Q: What surface does this antibody Fv cover on its target, a gammaproteobacterial 8-oxo-dGTP diphosphatase?
The target sequence: MKTIHAVAGILMRNSRLLVAERPKGKPYSGFWEFPGGKIEQNESGESALKRELQEELGIEVMAASHLFDHTYSYPDKIVHLEIWLVAEFSGEPKSLENQAIQWLTREEILSLPLLEGNWPVMDKLVSIF
The starting Fv: VH: EVQLVESGPGLVKPSETLSLTCTVSRFSIDDDYWTWIRQPPGKGLEWIGGIFPGGMTYYSSWAKSRVTISVDTSKNQFSLKLSSVTAADTAVYYCARLLFGPGKKRGAFDLWGQGTLVTVSS VL: DIQMTQSPSSLSASVGDRVTITCQSIKSNPRVLLGWYQQKPGKAPKLLIYEASKLQSGVPSRFSGSGSGTDFTLTISSLQPEDFATYYCAGLYLPPYEVTFGQGTKVEIK

A model of the two together, with the target as the first chain:
């Protein structure tokens, strides 16, 4: 079973969080997640966050802070996820990788088909906000 | 206007496999949650399971050991196989779309097939 | 363990009566998207209410839904002859993306 180290960015605007839908025709299509991606070899979590959010959303992360880690076991892999608050960014998030993106309230997110590993993230975010 | 149509044999022998296909028209099955529901004669609705277009499946607890649901997006179809059937599996079988995602009527079975009766009998 | 308990199993009422049907989730602290459905004999179910309280387009405003968490209610404010049917709640649980139906409520007009 493969272990993956990844980051996810929490972007907040007007009491809404940014979430992304996994693209059609890809594994887990129709599920939603926080934007992010794999940490590459010899790459810090913060560096991975900045790179992934620039690639996926076209934004420049100006300030970010680590919130917590979470590990989830999927049928095919284990994901070690670093959750980062993106306190400041420049640019307007847009879909650069054929993913739908939405600014949603917490209640709207809790009513989505989230990737299963993101449910504990939502639980922990309640205790932080 | 018929948008979901169940097809397959209406009579299945005990211990054999019940096999149904739902053909979807006027809508793509490349998003949302596609499900099978059954209703034994004179009884209530019973959810069997569903599939997301990316292939992820979820089943009711009673169905997990006997049911396979699959999707063929190129044919705009999804299917049900229920193995080792008994008389208790006699029911009207429905396929249905469950809307799921932002800006949708979330968690709503908004489209249903007309249903097909499958009888398990020797 | 997901289960919806619907009550009553049947009721009789007169045209113009207020009718109330309830559904309860056995699982504590559930995340559930709750819908209400009407089924007439020989027909597929028809969506009435989604997300517990939102009225489906084309459904008369005498139908309303309320509730959250574990307890949900369908109300018909003034029963009409065409409302003779069986009513079901259905909950989509998040997670595990499984659905369960209540047992149904048969509404008969006196």
């Amino acid at each position: 079973m493969k272990t993956i180290h990844a980051v996810a960015g929490i972007l907040m605007r007007n009491s809404r969080l940014l979430v992304a839908e996994r693209p059609k025709g890809k594994p887990y299509s129709g599920f939603w997640e926080f934007p992010g991606g794999k940490i590459e070899q010899n790459e810090s979590g913060e560096s991975a966050l900045k790179r992934e959010l620039q690639e996926e959303l076209g934004i420049e992360v100006m300030a970010a802070s680590h919130l917590f880690d979470h590990t989830y076991s999927y049928p095919d892999k284990i994901v070690h996820l670093e959750i980062w608050l993106v306190a400041e960014f420049s640019g307007e998030p847009k879909s650069l990788e054929n993913q739908a993106i939405q600014w949603l309230t917490r209640e709207e997110i809790l009513s989505l088909p989230l990737l299963e590993g993101n449910w504990p993230v939502m639980d922990k975010l309640v205790s932080i906000f | 206007e018929v948008q979901l149509v169940e097809s397959g044999p209406g009579l299945v022998k005990p211990s054999e496999t019940l096999s149904l296909t739902c053909t979807v028209s006027r809508f793509s099955i490349d998003d949302d949650y596609w499900t099978w529901i059954r209703q034994p004669p004179g009884k209530g609705l019973e959810w069997i399971g569903g599939i997301f277009p990316g292939g992820m499946t979820y089943y009711s607890s009673w169905a997990k050991s006997r049911v396979t649901i699959s999707v063929d997006t190129s044919k705009n179809q999804f299917s049900l196989k229920l193995s080792s059937v008994t008389a208790a599996d006699t029911a009207v079988y429905y396929c249905a779309r469950l809307l799921f995602g932002p800006g949708k009527k979330r968690g709503a079975f908004d489209l249903w097939g007309q249903g097909t009766l499958v009888t398990v009998s020797s | 363990d997901i289960q919806m308990t619907q009550s009553p199993s049947s009721l009789s009422a007169s045209v113009g009566d207020r009718v109330t049907i309830t559904c309860q989730s056995i699982k504590s602290n559930p995340r559930v998207l709750l819908g209400w459905y009407q089924q007439k004999p020989g027909k597929a179910p028809k969506l009435l209410i989604y997300e517990a309280s939102k009225l489906q387009s084309g459904v008369p405003s005498r139908f309303s839904g309320s509730g959250s968490g574990t307890d949900f209610t369908l109300t018909i404010s003034s029963l009409q002859p065409e409302d003779f049917a069986t009513y079901y709640c259905a909950g989509l649980y998040l997670p595990p993306y499984e659905v369960t139906f209540g047992q149904g409520t048969k509404v008969e007009i006196k």

A: It covers a largely hydrophobic patch formed by target Y28, F31, the stretch from L110 to L114, and W119, with acidic E116 and D123 alongside. All structures and binding effects here are inferred by computation, not observed. Numbering is sequential along each chain. Binder residues are marked heavy or light, and unmarked residues are the target's. The reference is the best design so far.

Q: Heavy F52 lies against F31 and P113, heavy R106 hydrogen-bonds to the E108 backbone, light L33 grazes S111, and light P95 rests on W119. Does heavy F52→Y + heavy R106→K + light L33→P + light P95→A reduce affinity?

A: Yes, predicted affinity falls sharply. The candidate has no reliable placement, so contacts cannot show which substitution is responsible.

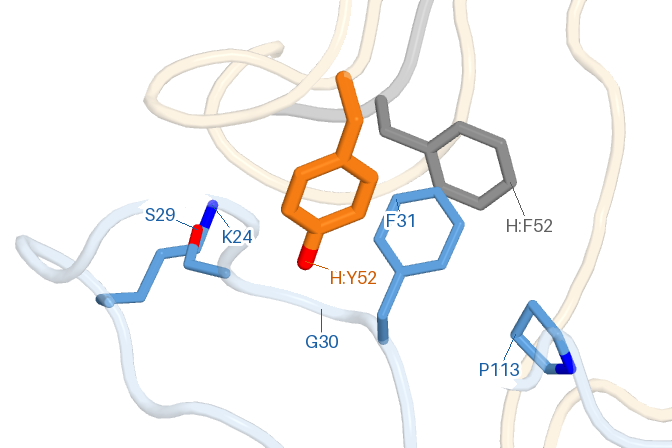
Heavy F52→Y near target F31 and P113, with the old side chain gray, the new one orange and target residues blue. In every panel, a dashed line is a polar contact in that particular model; the text follows the consensus of the predictions, so the two can differ.

Q: Heavy Y58 touches F31 and hydrogen-bonds to E116, while heavy F100 covers L112 and P113. What is the expected affinity change for heavy Y58→S + heavy F100→D?

A: A large decrease, with no dependable pose. Removing both rings and putting a charge against nonpolar residues probably undermines the interface, though the effects cannot be separated.

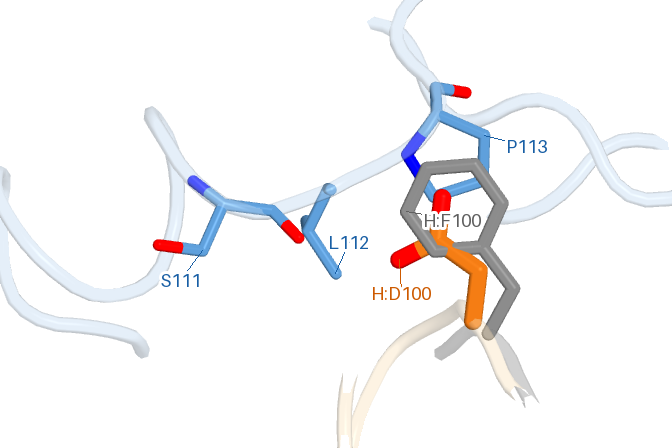
Heavy F100→D, overlaid on the reference pose beside target L112 and P113.

Q: Light R31 contacts L110 and W119 and forms a salt bridge with D123, and heavy R106 bonds to the E108 backbone. Is heavy R106→Q + light R31→S an upgrade over the reference?

A: Yes, it's a predicted upgrade and becomes the reference. Heavy Q106 rests against S111. Light S31 gives up the salt bridge but keeps L110 and W119, adding a hydrogen bond to the L110 backbone. Shorter neutral side chains may fit this edge better, though neither earns the credit alone.

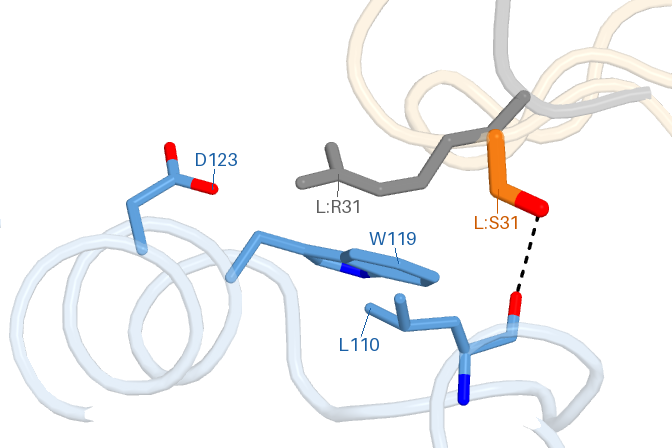
Light R31→S with target L110, W119 and D123.

Q: Light P30 leans on W119. Does light P30→W reduce affinity?

A: No, predicted affinity stays about level, and the reference is kept. Light W30 contacts W119 and D123, hydrogen-bonding to D123 and the W119 backbone, while light L33 loses S111. The gains may merely offset the cost of accommodating a large ring.

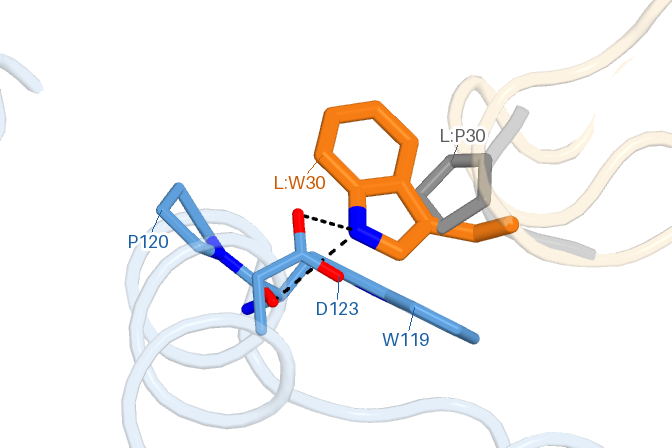
Light P30→W with target W119, P120 and D123.

Q: Heavy G54 just brushes S29. What affinity change is expected for heavy G54→V?

A: A large decrease, and the Fv finds no convincing position. In this setting, CDR-H2 may need glycine's small size or backbone freedom.

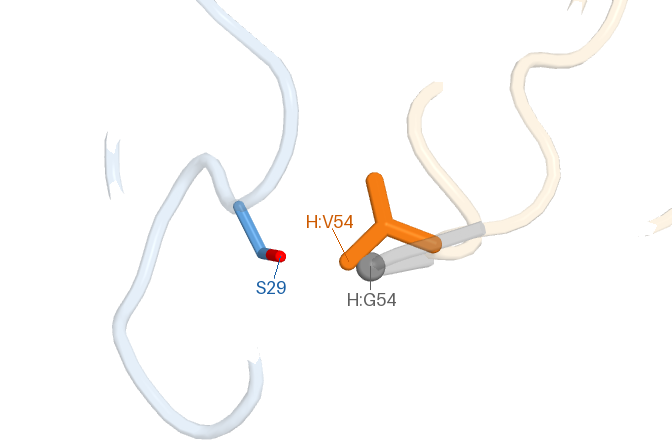
Heavy G54→V beside target S29.

Q: Light L94 sits against S111 and W119. Is light L94→V an upgrade for binding?

A: Yes, it's a computed upgrade and is carried forward. Light V94 keeps both partners. Heavy G54 gains a backbone hydrogen bond with S29, heavy F52 reaches G30, and heavy Y58 settles against E116, although heavy Q106 loses its packing with S111 and light S31 with W119. The smaller side chain plausibly lets CDR-H2 seat more closely.

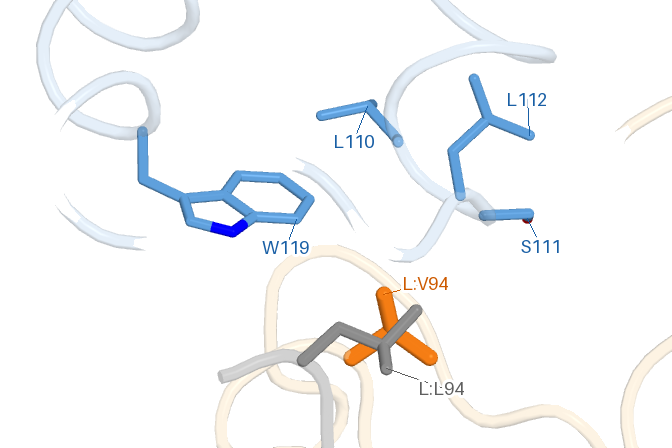
Light L94→V with target S111 and W119.

Q: Heavy F52 touches G30, F31 and P113, and heavy G54 bonds to S29. Heavy F100 covers L112 and P113, which heavy G101 skims. Does heavy F52→Q + heavy G54→D + heavy F100→Y + heavy G101→R reduce affinity?

A: Yes, the modelled loss is large, and no reliable pose emerges. Added polarity over a hydrophobic patch and the replacement of both glycines are possible causes.

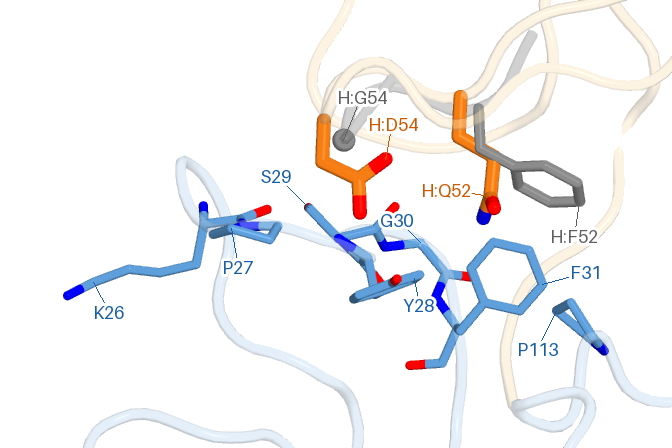
Heavy F52→Q + heavy G54→D, overlaid on the reference pose near target S29, F31 and P113.

Q: Heavy Q106 hydrogen-bonds to the S111 backbone, and light S31 to S111 and the L110 backbone. Light L33 grazes S111, while light N29 has no regular partner. What change is expected from heavy Q106→R + light N29→L + light S31→R + light L33→K?

A: A large drop in predicted affinity. Light R31 regains W119 and the D123 salt bridge, and light K33 hydrogen-bonds to S111, but heavy R106 and light L29 hold nothing steadily. Packing of heavy D30 with K24 and heavy F52 with G30 also goes. The lost backbone bonds may matter more than the bridge.

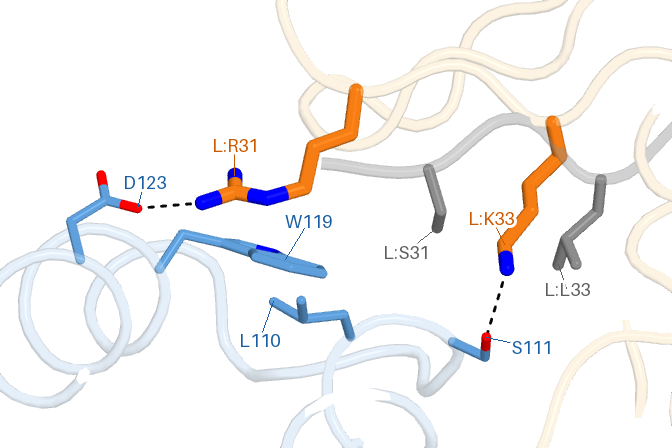
Light S31→R + light L33→K with target L110, S111, W119 and D123.

Q: Light V32 makes no lasting target contact. Is light V32→K an upgrade?

A: No, it's a large predicted downgrade. Light K32 finds no steady partner either. Heavy Q106 gains packing with S111 and light P95 with E116, while heavy F52 loses G30 and heavy P102 loses L104. This suggests an indirect change in seating, but does not explain so large a loss.

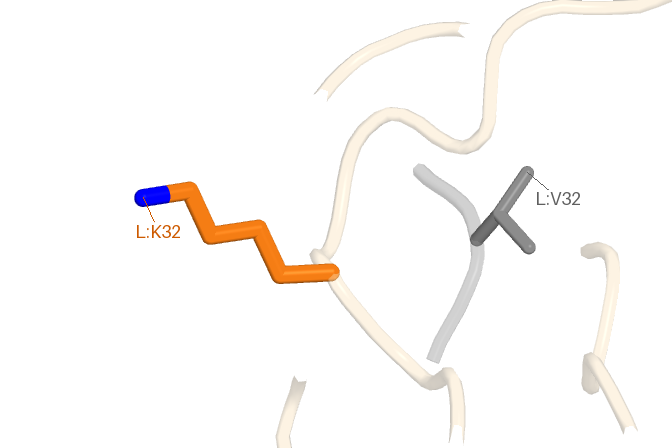
Light V32→K, with the reference overlaid on the candidate's pose and no target residue near enough to draw.

Q: Heavy G54 shares a backbone hydrogen bond with S29. Does heavy G54→N reduce affinity?

A: Yes, computed affinity drops steeply, with no trustworthy placement. As with valine, the loop as currently seated may lack room for a side chain.

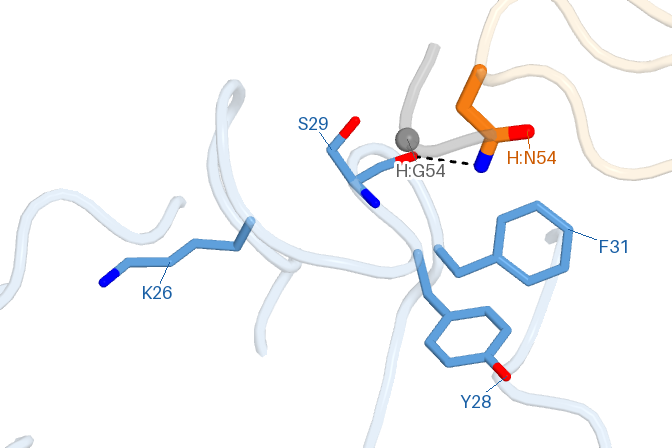
Heavy G54→N near target Y28, S29 and F31.

Q: Light P95 rests on W119. What is the expected affinity change for light P95→L?

A: A large decrease, leaving the pose uncertain. Proline probably both shapes CDR-L3 and offers a compact surface to the tryptophan ring, a combination leucine cannot supply.

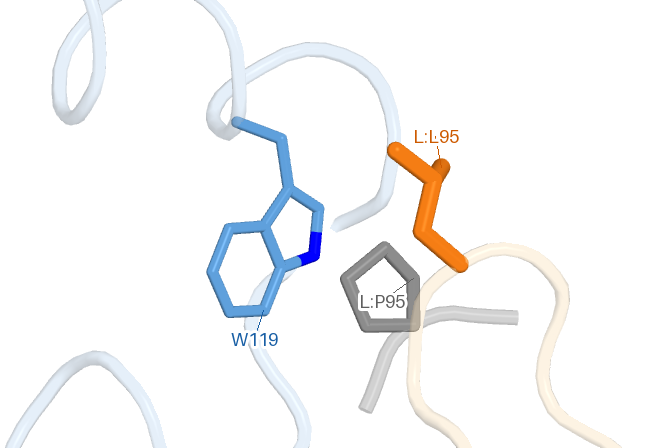
Light P95→L, overlaid on the reference pose beside target W119.

Q: Heavy Y58 lies against F31 and E116 and hydrogen-bonds to the latter. Is heavy Y58→H an upgrade?

A: No, it's a large modelled downgrade. Heavy H58 only skims both residues, the hydrogen bond disappears, and heavy F52 loses G30. Histidine is probably too short to stand in for the tyrosine hydroxyl.

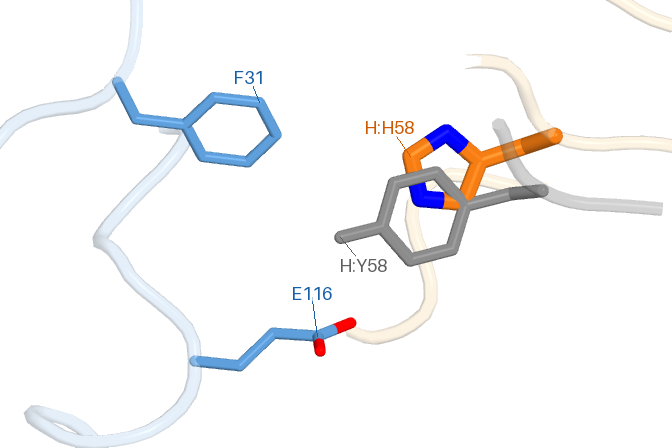
Heavy Y58→H with target F31 and E116.

Q: Heavy G54 bonds to S29, and heavy P102 contacts W32, Q102, L104 and L112. Light V32 has no steady partner, and light L33 grazes S111. Does heavy G54→N + heavy P102→I + light V32→K + light L33→P reduce affinity?

A: No, it raises predicted affinity, and this candidate becomes the reference. The pose shifts. Heavy I102 lies against L104, E108 and L112, and its backbone and that of heavy G101 hydrogen-bond to S111. Heavy N54 bonds to the S29 backbone. Light K32 bonds to the L110 backbone and touches W119, while light P33 has no steady contact. Heavy D30 loses its salt bridge with K24.

Heavy G54→N and light V32→K each fare badly alone, so the shifted pose probably gives them room and partners. Which substitution drives the shift is unresolved.

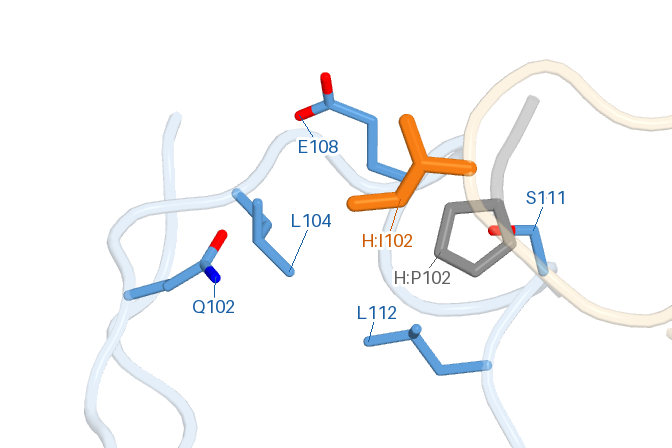
Heavy P102→I near target L104, E108, S111 and L112, with the earlier binder overlaid on the candidate's pose.

Q: Heavy Y58 touches and hydrogen-bonds to E116, and light S31 now meets W119. What affinity change is expected for heavy Y58→G + light S31→D?

A: A large decrease, without a dependable pose. Glycine removes the side chain that holds E116, and aspartate may be repelled by D123. Either could be responsible.

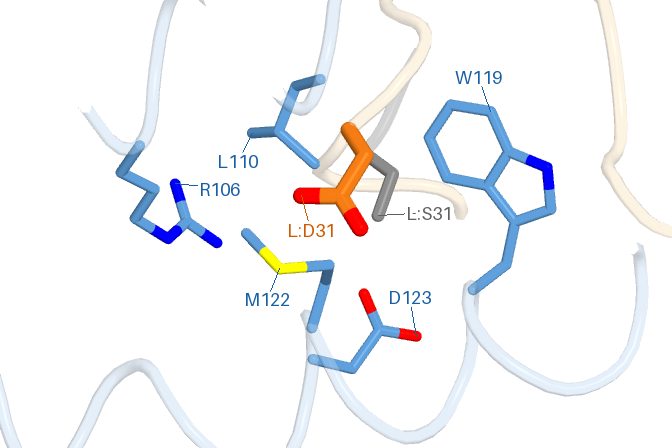
Light S31→D, overlaid on the reference pose near target L110, W119 and D123.

Q: Heavy N54 bonds to the S29 backbone, and heavy M56 covers Y28 and F31. Is heavy N54→E + heavy M56→V an upgrade?

A: No, it's a large predicted downgrade. Heavy E54 touches S29 and G30 without the hydrogen bond, while heavy V56 keeps Y28 and F31. Heavy I102 loses its bond to S111, and light K32 loses W119. Glutamate cannot donate a hydrogen bond as asparagine's amide does, which may contribute, as may valine's shorter reach.

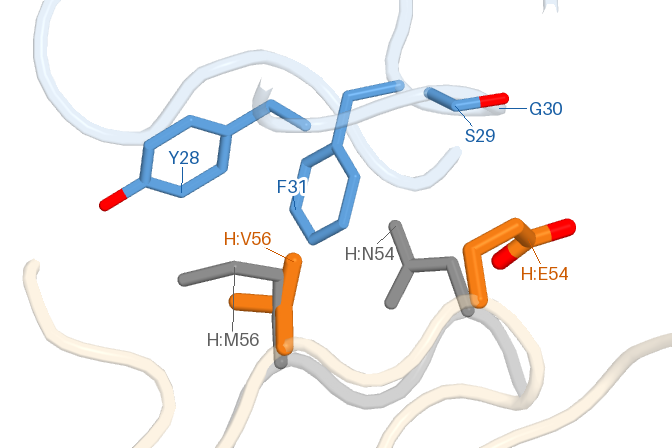
Heavy N54→E + heavy M56→V with target Y28, S29, G30 and F31.

Q: Light K32 bonds to the L110 backbone and lies along W119. Does light K32→L reduce affinity?

A: Yes, it lowers predicted affinity. Light L32 keeps neither contact. In this pose, lysine's long chain and terminal amine seem to supply reach and hydrogen bonding that leucine lacks.

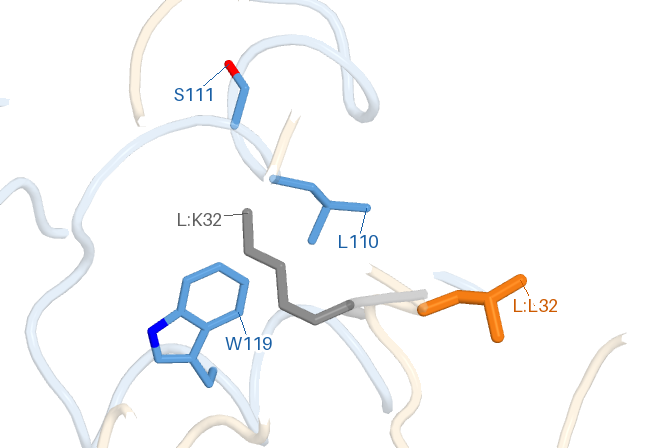
Light K32→L with target L110, S111 and W119.

Q: Heavy F52 sits against F31 and P113. What is the expected affinity change for heavy F52→Y alone?

A: A large decrease, and the Fv cannot be placed with confidence. Only a hydroxyl is added, so this nonpolar site probably has no room or partner for it.

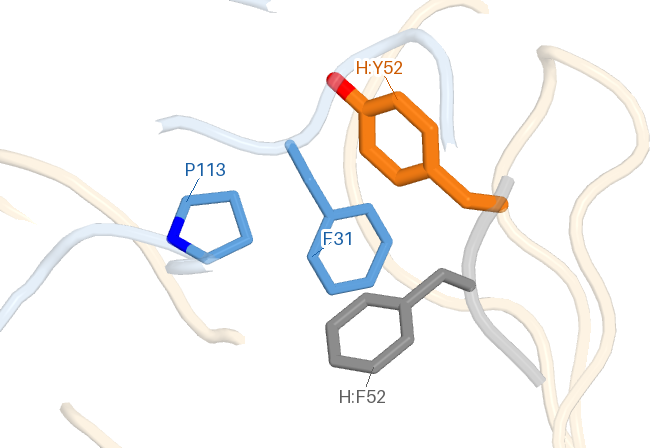
Heavy F52→Y with target F31 and P113.

Q: Which design is best overall?

A: The one carrying heavy G54→N + heavy P102→I + heavy R106→Q + light R31→S + light V32→K + light L33→P + light L94→V. It is predicted to bind far better than the start, with a confidently modelled interface.
Its sequence: VH: EVQLVESGPGLVKPSETLSLTCTVSRFSIDDDYWTWIRQPPGKGLEWIGGIFPNGMTYYSSWAKSRVTISVDTSKNQFSLKLSSVTAADTAVYYCARLLFGIGKKQGAFDLWGQGTLVTVSS VL: DIQMTQSPSSLSASVGDRVTITCQSIKSNPSKPLGWYQQKPGKAPKLLIYEASKLQSGVPSRFSGSGSGTDFTLTISSLQPEDFATYYCAGLYVPPYEVTFGQGTKVEIK

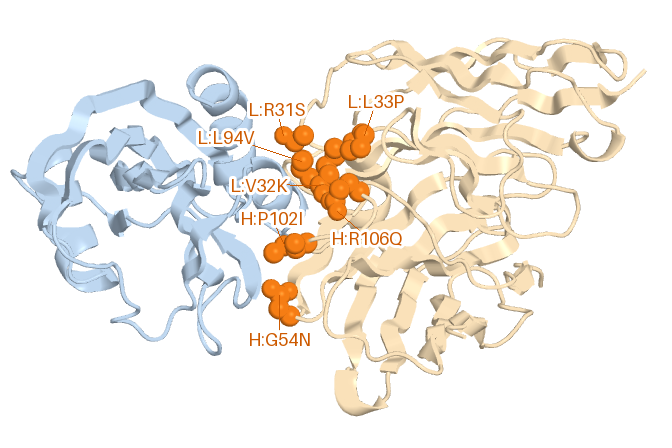
The whole final complex, with the target pale blue, the binder pale orange and side chains that differ from the start as orange spheres.

Q: What does this target want from a binder?

A: The predictions favor a nonpolar center, with heavy F52, heavy M56 and heavy F100 covering Y28, F31, L112 and P113, and a tyrosine at heavy 58 long enough to hydrogen-bond to E116. Around W119 they favor compact light V94 and light P95. Light Y97 also hydrogen-bonds to W119 and the L114 backbone, though no candidate tests it.

At the edges, they favor hydrogen bonds involving backbone, while the starting salt bridges appear dispensable. Heavy N54 reaches S29, heavy G101 and heavy I102 hold S111, and light K32 reaches L110. The asparagine and lysine are favored only in the combination that includes heavy I102 and light P33.

They argue against a hydroxyl on heavy F52, a shorter residue at heavy 58 and leucine at light 95 or light 32. Less certainly, since these come only in combinations, they also disfavor acidic residues at heavy 54, heavy 100 and light 31.